Mutations in a nanobody designed against a bacterial CBS domain-containing protein

Target, a CBS domain-containing protein from Bacteria: MDVQEIMTPNPYCLNITDTIQHAAQEMKQHNIGVLPVCAGDTLAGIITDRDIVLGCVASGSLPGQCLVKEYMTANPFNVSPQTNIEEALQVMSREQIRRLCVIQNGHVVGMLSLGDLVQHLPNDSRISQALAQISEPVRGQLPVGVA

Starting nanobody (VHH), numbered sequentially along the chain, as is the target: QVQLQESGGGLVQAGGSLTLSCAVSGLTSRINALGWFRQAPGKEREFVAAILWNVPVTYYTDSVKGRFTISRDNAKNTVFLQMNSLKPEDTAVYYCAAASPNYIKYYRGESDYGYWGQGTQVTVSS

Predicted complex (target, then binder):
């Protein structure tokens, strides 16, 4: 089973110069918590409702004055539409992420979430193991004060 | 491994221009962004500019906007910092840095940058 069979196809894409307010409005209108962010036609990042809350809102900044490029996760991990869903789960587990952009020919063609995988792999011990890995504290950052 | 080598530093008069270069070698597939930082004597190292590796998205600290331009030469794995209208306050050791972590949230923070060059001195005389 390939990613293209279970992904959310043709997502709305933000531009890097869109405001956080615009991003939040699009999330509301499309009833989604995550959007890809593009520079022209090229994927630049991914932004979530959590990023908006923890970045812009928590800092006391006004959403109409904040740009998406300042709060997005740049260079997000991605897969092809033909990627096997078990491989996609391994990517999410290894990289401790819950969402993947689906890219074909340089363009965003879909979004894949851990929830999409869970719906197609119920009662699989690999899902339980991946969720445990994803839920651990982020291990890619060095402790403060390490040279 | 990623290796970074700065060049192009020197002494320049206030109002003058200088171009810094950062040559990138090694496992460049692991680089998500390249940044310039600077450290004046007795001060903490501060963010100057950054460019995402695969897309032309740039970031600048407020004090250099409109004067500095970061760019990338796709053919040579080289990143440039064009510095115009230089001021004595720009005097510092300039460091090239590369970010390779899975999550790049704060291109302005040095903690996201895992690879560093040795630095090149820029001195702006009044």
């Amino acid at each position: 089973m390939d990613v293209q069979e279970i992904m959310t196809p043709n997502p709305y894409c933000l531009n890097i110069t869109d405001t956080i307010q615009h991003a939040a409005q699009e999330m509301k209108q499309h009833n989604i918590g995550v959007l890809p962010v593009c520079a022209g036609d090229t994927l630049a990042g991914i932004i979530t409702d959590r990023d908006i809350v923890l970045g812009c809102v928590a800092s006391g900044s006004l959403p109409g004055q904040c740009l998406v490029k300042e709060y997005m996760t740049a260079n997000p991990f991605n897969v092809s539409p033909q990627t096997n869903i078990e491989e996609a789960l391994q990517v999410m587990s290894r990289e401790q992420i819950r969402r993947l952009c689906v890219i074909q020919n340089g363009h965003v063609v879909g979004m894949l979430s851990l929830g999409d995988l869970v719906q197609h792999l119920p009662n699989d011990s690999r899902i339980s193991q991946a969720l445990a890995q994803i839920s651990e504290p982020v291990r890619g950052q060095l402790p403060v004060g390490v040279a | 491994q990623v290796q970074l080598q700065e060049s192009g530093g020197g002494l320049v008069q206030a109002g003058g221009s200088l171009t810094l270069s950062c040559a990138v070698s090694g496992l460049t597939s692991r680089i998500n962004a390249l940044g310039w930082f600077r450290q004046a004597p007795g001060k903490e190292r501060e963010f100057v500019a950054a460019i995402l590796w695969n897309v032309p998205v740039t970031y600048y600290t407020d004090s250099v906007k409109g004067r500095f331009t970061i760019s990338r030469d796709n053919a040579k794995n080289t990143v440039f910092l064009q510095m115009n209208s230089l001021k004595p306050e720009d005097t510092a050791v300039y460091y090239c840095a590369a970010a390779s972590p899975n999550y790049i949230k704060y291109y302005r923070g040095e903690s996201d940058y895992g690879y560093w060059g040795q630095g090149t001195q820029v001195t702006v005389s009044s």

All structures and effects on binding described here were predicted by computation, not measured.

Step 1. Pro101Leu and Tyr103Lys, both in CDR3, were together predicted to be neutral, and the starting design remained the baseline. Position 101 had no lasting contact with the target as either residue. Tyr103 had hydrogen-bonded to the backbone of target Glu95 and rested against Ile97, whereas lysine only grazed Glu95, Gln96 and Val138. Nanobody Val57 gained contact with target Lys69. The tyrosine's interactions therefore seemed dispensable.

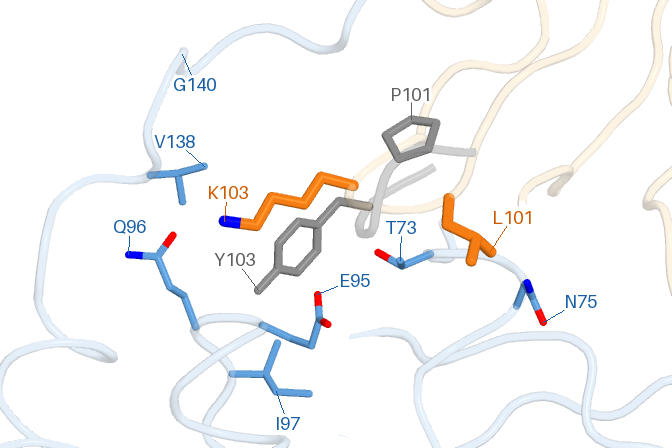
Tyr103Lys and Pro101Leu near target Glu95, Gln96, Ile97 and Val138, with old side chains in gray, new ones in orange and target residues in blue. These views use one predicted model apiece and draw its polar contacts as dashes; a bond that most other predictions lack is treated as absent in the text.

Step 2. The CDR3 pair Pro101Glu and Arg108Pro left the modelled interaction about as strong as before and was not retained. Glu101 only brushed target Asn75. Proline removed the salt bridge from Arg108 to Glu70, a helical residue of the target, and nanobody Tyr59 also lost contact with Glu70. These losses came at no evident net cost.

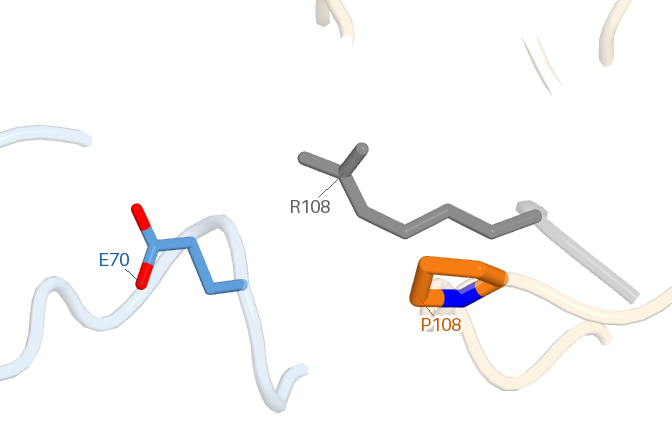
Arg108Pro shown with target Glu70.

Step 3. Leu52Ala, in CDR2, was predicted to be deleterious and was discarded. Leu52 had lain against Ala74 in a target loop, and the alanine variant could not be placed on the target with confidence. Because the target offers only a methyl group here, the nanobody probably needs the longer nonpolar side chain to close the gap.

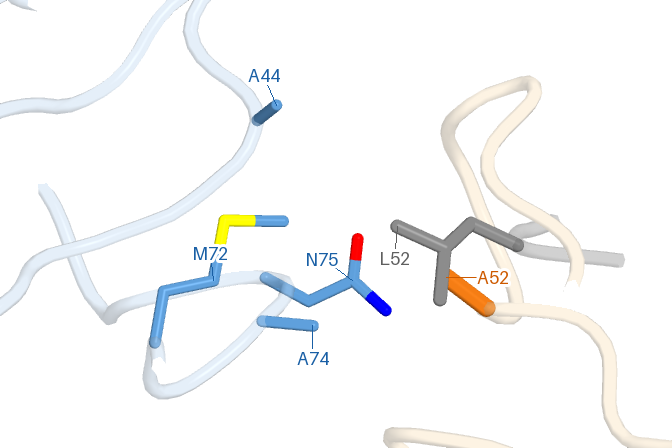
Leu52Ala with target Ala44, Met72, Ala74 and Asn75.

Step 4. The charge reversal Arg108Glu was predicted to be harmless, though no improvement, so the baseline kept its arginine. The salt bridge to target Glu70 disappeared, and the glutamate found no other partner. Taken with step 2, this suggested that the ion pair contributed little, as is common when charges remain exposed to water.

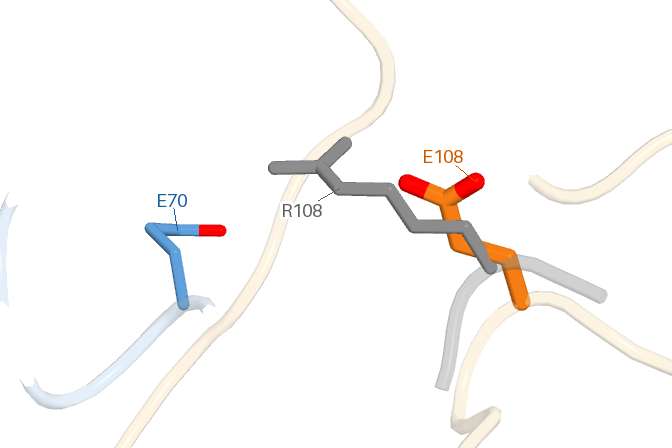
Arg108Glu shown with target Glu70.

Step 5. Combining Asn32Glu in CDR1 with Val57Tyr in CDR2 gave a poorer predicted binder, which was dropped. In the baseline, Asn32 had lain against target Asn75 and made a backbone hydrogen bond to it, while Val57 touched Ile16. No reliable binding mode emerged for the variant. Either the added charge or the bulky ring could have been responsible.

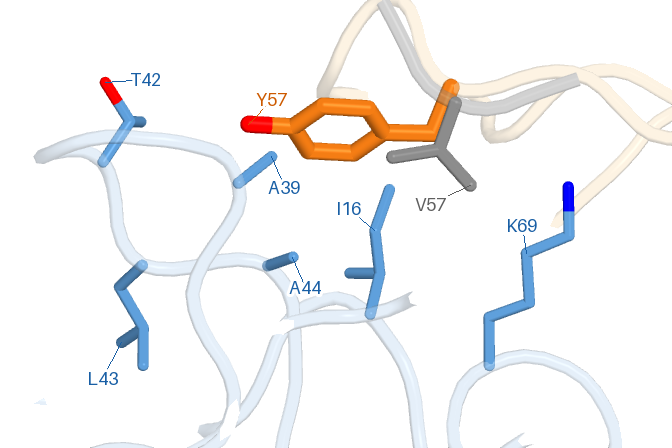
Val57Tyr with target Ile16, Thr42, Ala44 and Lys69.

Step 6. Asn102Ala with Ile104Ser, both in CDR3, was disfavored by the calculation and set aside. Asn102 had contacted target Phe77 and hydrogen-bonded to Glu95, and Ile104 had formed a backbone-to-backbone hydrogen bond with Ala74. The variant's position on the target was uncertain. Serine can make the same backbone bond, but the branched isoleucine may have helped hold the loop in shape. The two mutations were not separated.

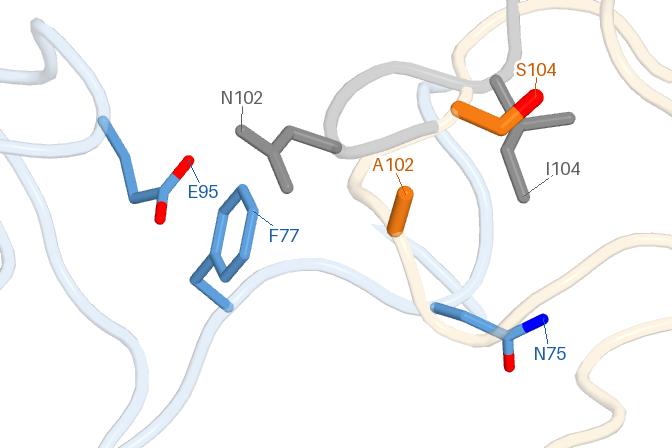
Ile104Ser and Asn102Ala with target Asn75, Phe77 and Glu95.

Step 7. With Asn102Trp alone, the modelled interaction became weaker, and the baseline was unchanged. Again no trustworthy arrangement of the complex was obtained. Although tryptophan might in principle stack with target Phe77, its large ring system was probably hard to accommodate where asparagine had fitted between Phe77 and Glu95.

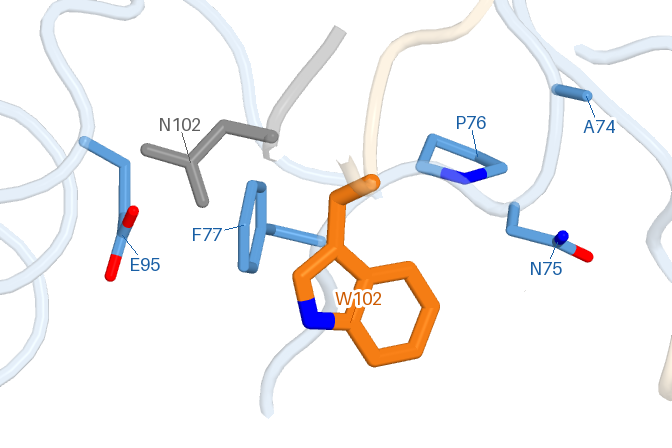
Asn102Trp, with the variant laid onto the earlier design's pose, near target Asn75, Phe77 and Glu95.

Step 8. The CDR3 mutations Tyr103Thr and Tyr107Asn were jointly predicted to be beneficial, and this variant became the baseline. Tyr103 gave up its contacts with target Glu95 and Ile97, leaving threonine in marginal contact with Ala74. Tyr107 had leaned on Ala74, whereas asparagine only skimmed Glu70. The contacts did not explain the gain, although removing two large rings may have let the loop settle more easily.

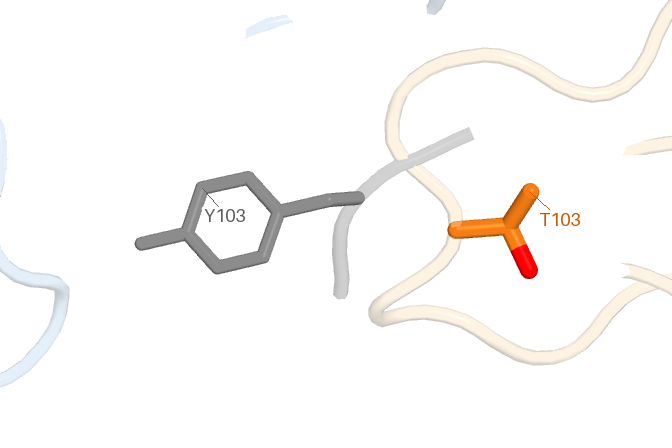
Tyr103Thr, with the old nanobody laid onto the new pose and no target residue close enough to be drawn.

Step 9. The calculation favored Pro101Lys together with Asn107Pro, and both were carried forward. Neither new CDR3 residue engaged the target persistently, and the faint contact between position 107 and target Glu70 vanished. Nanobody Thr103, however, now rested against target Thr73. An indirect effect on loop shape was plausible, since moving a proline changes where the backbone is restrained.

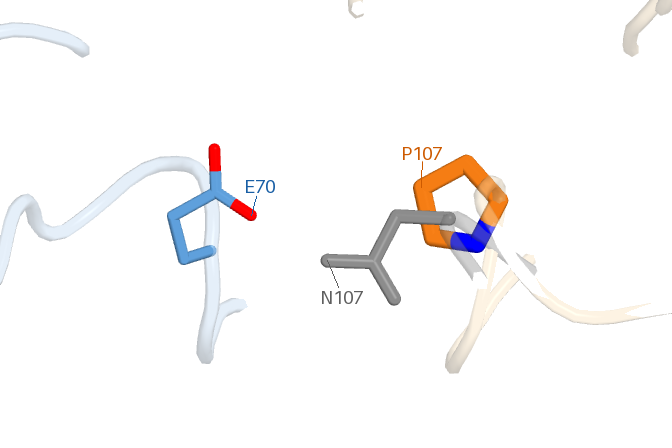
Asn107Pro shown with target Glu70.

Step 10. Leu34Met in CDR1 and Asp112Glu in CDR3 produced a better predicted binder, which replaced the baseline. Both mutations were conservative, preserving a nonpolar side chain and a negative charge, respectively. Neither position had a sustained contact with the target before or after, so the interface offered no explanation.

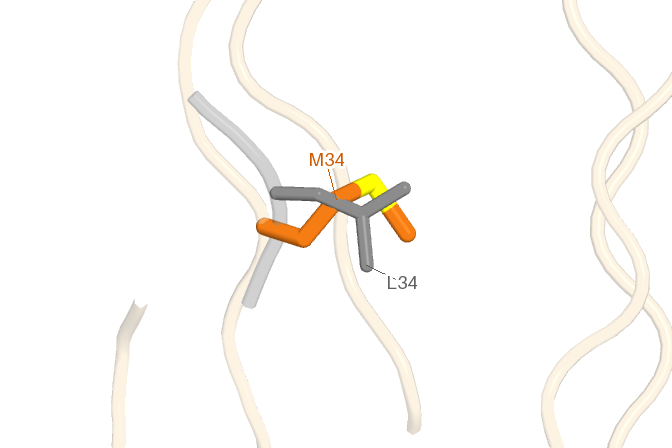
Leu34Met, with no target residue near enough to be drawn.

Step 11. Asn54Tyr and Thr58Pro, both in CDR2, were predicted to be harmful as a pair and were not kept. In the current baseline Asn54 hydrogen-bonded to target Asn75, and tyrosine lost this bond without forming another contact. Pro58 preserved the backbone hydrogen bond to target Lys69, presumably through its carbonyl. The cost may have come from the tyrosine's bulk or from proline straining the backbone.

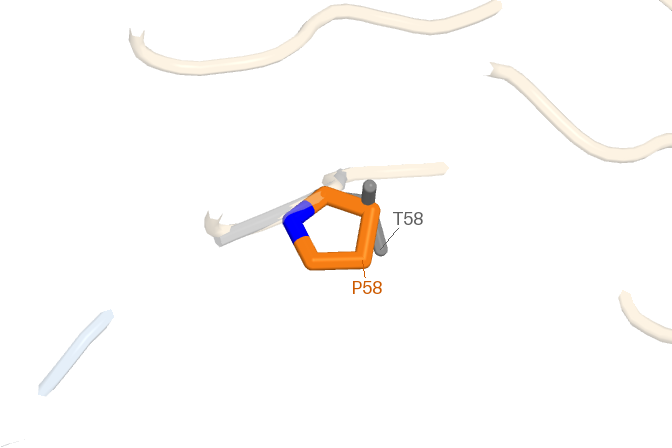
Thr58Pro, with no target residue within drawing distance.

Step 12. For Asn54Asp in CDR2 with Asn102Gly in CDR3, the predicted effect was neutral, and the baseline stood. Asp54 kept only a glancing contact with target Asn75, which suggested that losing this hydrogen bond had not been the main problem in step 11. Gly102 no longer touched Phe77 but retained the backbone hydrogen bond that Asn102 by then made to Asn75. In this background, the main chain at position 102 appeared to matter more than the side chain.

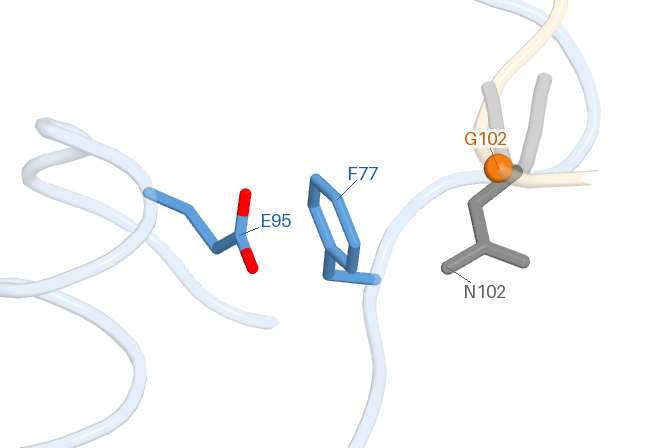
Asn102Gly with target Phe77 and Glu95.

Step 13. The modelled interaction became much weaker with Asn32Ser in CDR1 and Val55Trp in CDR2, and both were discarded. Ser32 still hydrogen-bonded to target Asn75, now through the backbone. Val55 had sat against Thr42 and Ala44 on a target strand. Tryptophan left Thr42, spread over Leu43, Ala44 and Asn75, and hydrogen-bonded to the Leu43 backbone. Despite these new contacts, the ring may have been too large for a site suited to valine, although serine could have shared the blame.

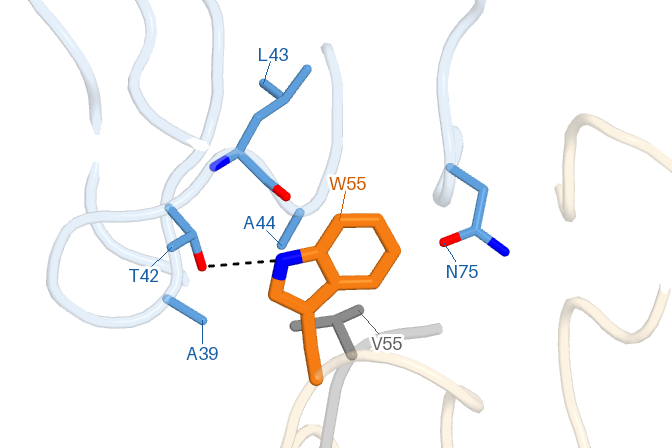
Val55Trp with target Thr42, Leu43, Ala44 and Asn75.

Step 14. The single CDR1 mutation Asn32Gly was predicted to be helpful and entered the baseline. A backbone hydrogen bond to target Asn75 took the place of the bond made by asparagine, and nanobody Thr103 gained a hydrogen bond to the Asn75 backbone. Removing the side chain probably made room for CDR1 and CDR3 to close around this target residue.

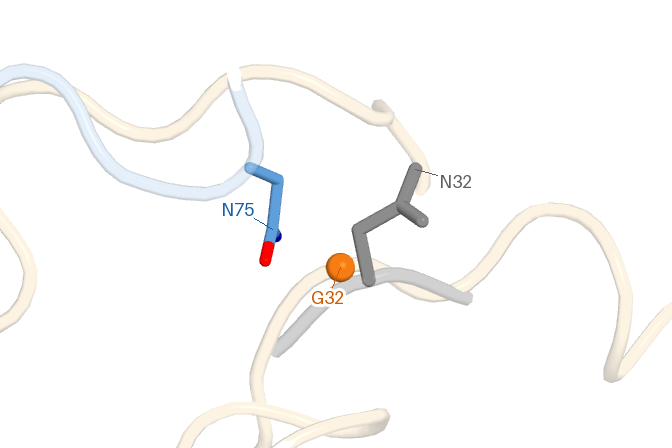
Asn32Gly shown with target Asn75.

Step 15. Gly114Asn, near the end of CDR3, made no appreciable difference to predicted binding and was not adopted. Position 114 did not engage the target as either residue. The hydrogen bond from nanobody Thr103 to the backbone of target Asn75 was lost, so that bond was unlikely to be the whole explanation for step 14.

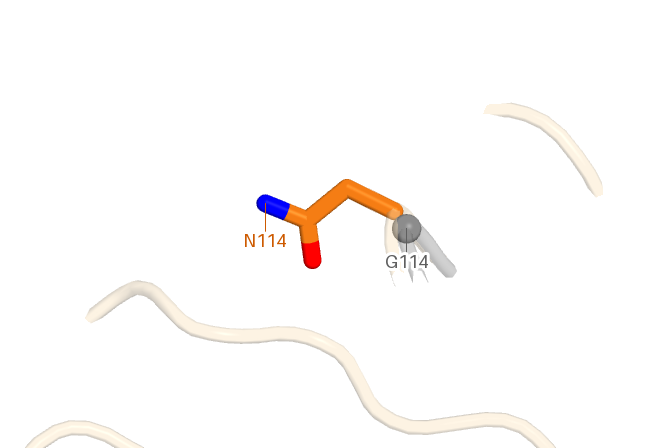
Gly114Asn, with no target residue close enough to appear.

Step 16. Thr28Ile in CDR1, combined with the CDR3 reversion Thr103Tyr, was predicted to be deleterious, leaving the baseline in place. Position 28 stayed out of contact with the target. Tyr103 lay against target Thr73 and Phe77 and replaced the threonine's hydrogen bond to Asn75 with a backbone-to-backbone one, while nanobody Asn102 picked up contact with Phe77. The broader contact thus brought no benefit. As in step 8, the design with threonine fared better, but neither comparison isolated position 103.

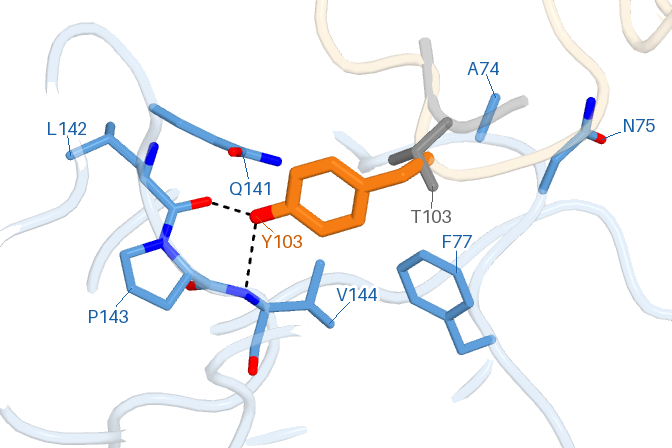
Thr103Tyr with target Ala74, Asn75, Phe77 and residues Gln141 to Val144.

Step 17. Gly32Ser in CDR1 and Ile104Tyr in CDR3 yielded a far poorer predicted binder, which was rejected. Both positions kept their backbone hydrogen bonds, to target Asn75 and Ala74 respectively. Tyr104 additionally pressed against Ala74, and nanobody Thr103 reached target Pro76. However, nanobody Asn102 and Thr103 lost their hydrogen bonds to Asn75, and Lys105 lost its bond to the backbone of target Tyr71. The added bulk probably displaced CDR3. Ser32 had also been present in step 13, so the tyrosine could not be blamed alone.

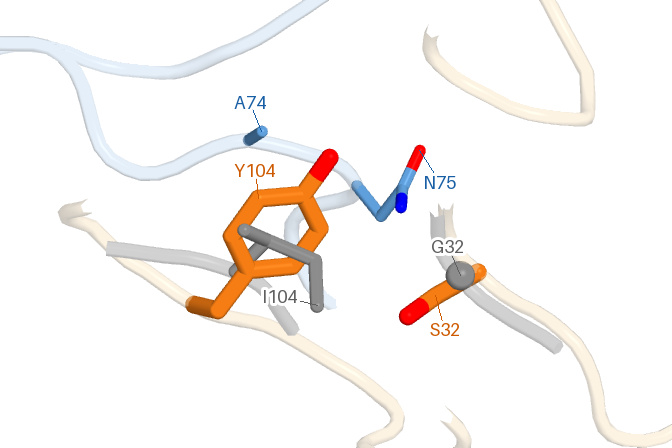
Ile104Tyr and Gly32Ser with target Ala74 and Asn75.

Step 18. Ala99Ile, at the base of CDR3, was predicted to be neutral and was not carried forward. Neither alanine nor isoleucine made lasting contact with the target, and the larger side chain was apparently accommodated away from the interface.

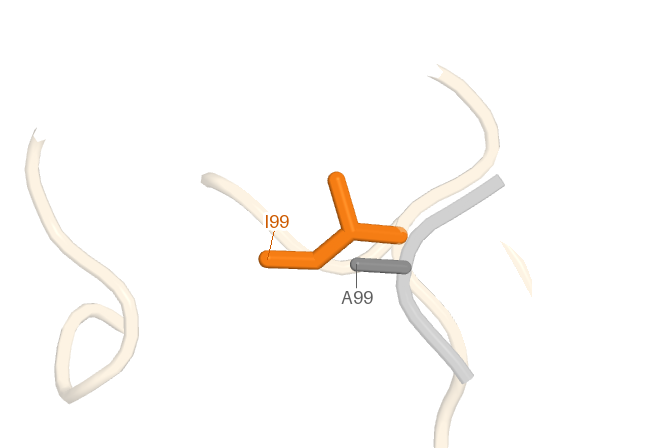
Ala99Ile, with no target residue near enough to be shown.

The best design overall was the baseline established in step 14, carrying Asn32Gly, Leu34Met, Pro101Lys, Tyr103Thr, Tyr107Pro and Asp112Glu. It was a far better predicted binder than the starting nanobody, although its modelled interface was only moderately confident.

Final nanobody: QVQLQESGGGLVQAGGSLTLSCAVSGLTSRIGAMGWFRQAPGKEREFVAAILWNVPVTYYTDSVKGRFTISRDNAKNTVFLQMNSLKPEDTAVYYCAAASKNTIKYPRGESEYGYWGQGTQVTVSS

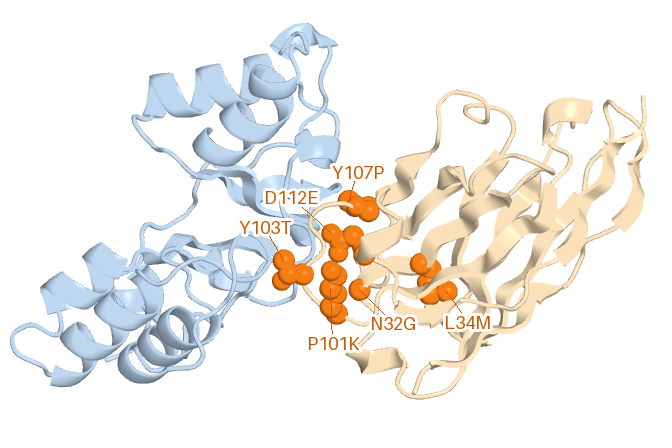
The whole final complex, with the target in pale blue, the nanobody in pale orange and side chains that differ from the start as orange spheres.

Overall, the predictions favored a binder that fits closely along target Lys69 to Asn75, largely through hydrogen bonds involving backbone atoms. Nanobody Gly32, Asn102 and Thr103 converged on Asn75, and Ile104 paired with the Ala74 backbone. Glycine was preferred at position 32, asparagine or glycine served at 102, and threonine at 103 accompanied the better designs. Lys105, which was never mutated, supplied a positive charge to target Asp51, bonded to the Tyr71 backbone and lay against Thr73.

In CDR2, the favored designs kept medium-sized aliphatic side chains: Leu52 against target Ala74, Val55 against Thr42 and Ala44, and Val57 against Ile16 and Lys69. Nanobody Thr58 and Tyr59 added hydrogen bonds to target Lys69. By contrast, the salt bridge from nanobody Arg108 to target Glu70 appeared optional.

The calculation argued against shortening Leu52 to alanine or placing tryptophan at 102. With less certainty, because the mutations came in pairs, it also disfavored aromatic residues at 54, 55, 57, 103 and 104, serine or glutamate at 32, and proline at 58. Compact side chains that let the loops approach the target backbone were generally predicted to serve better than large rings, even when those rings added contacts.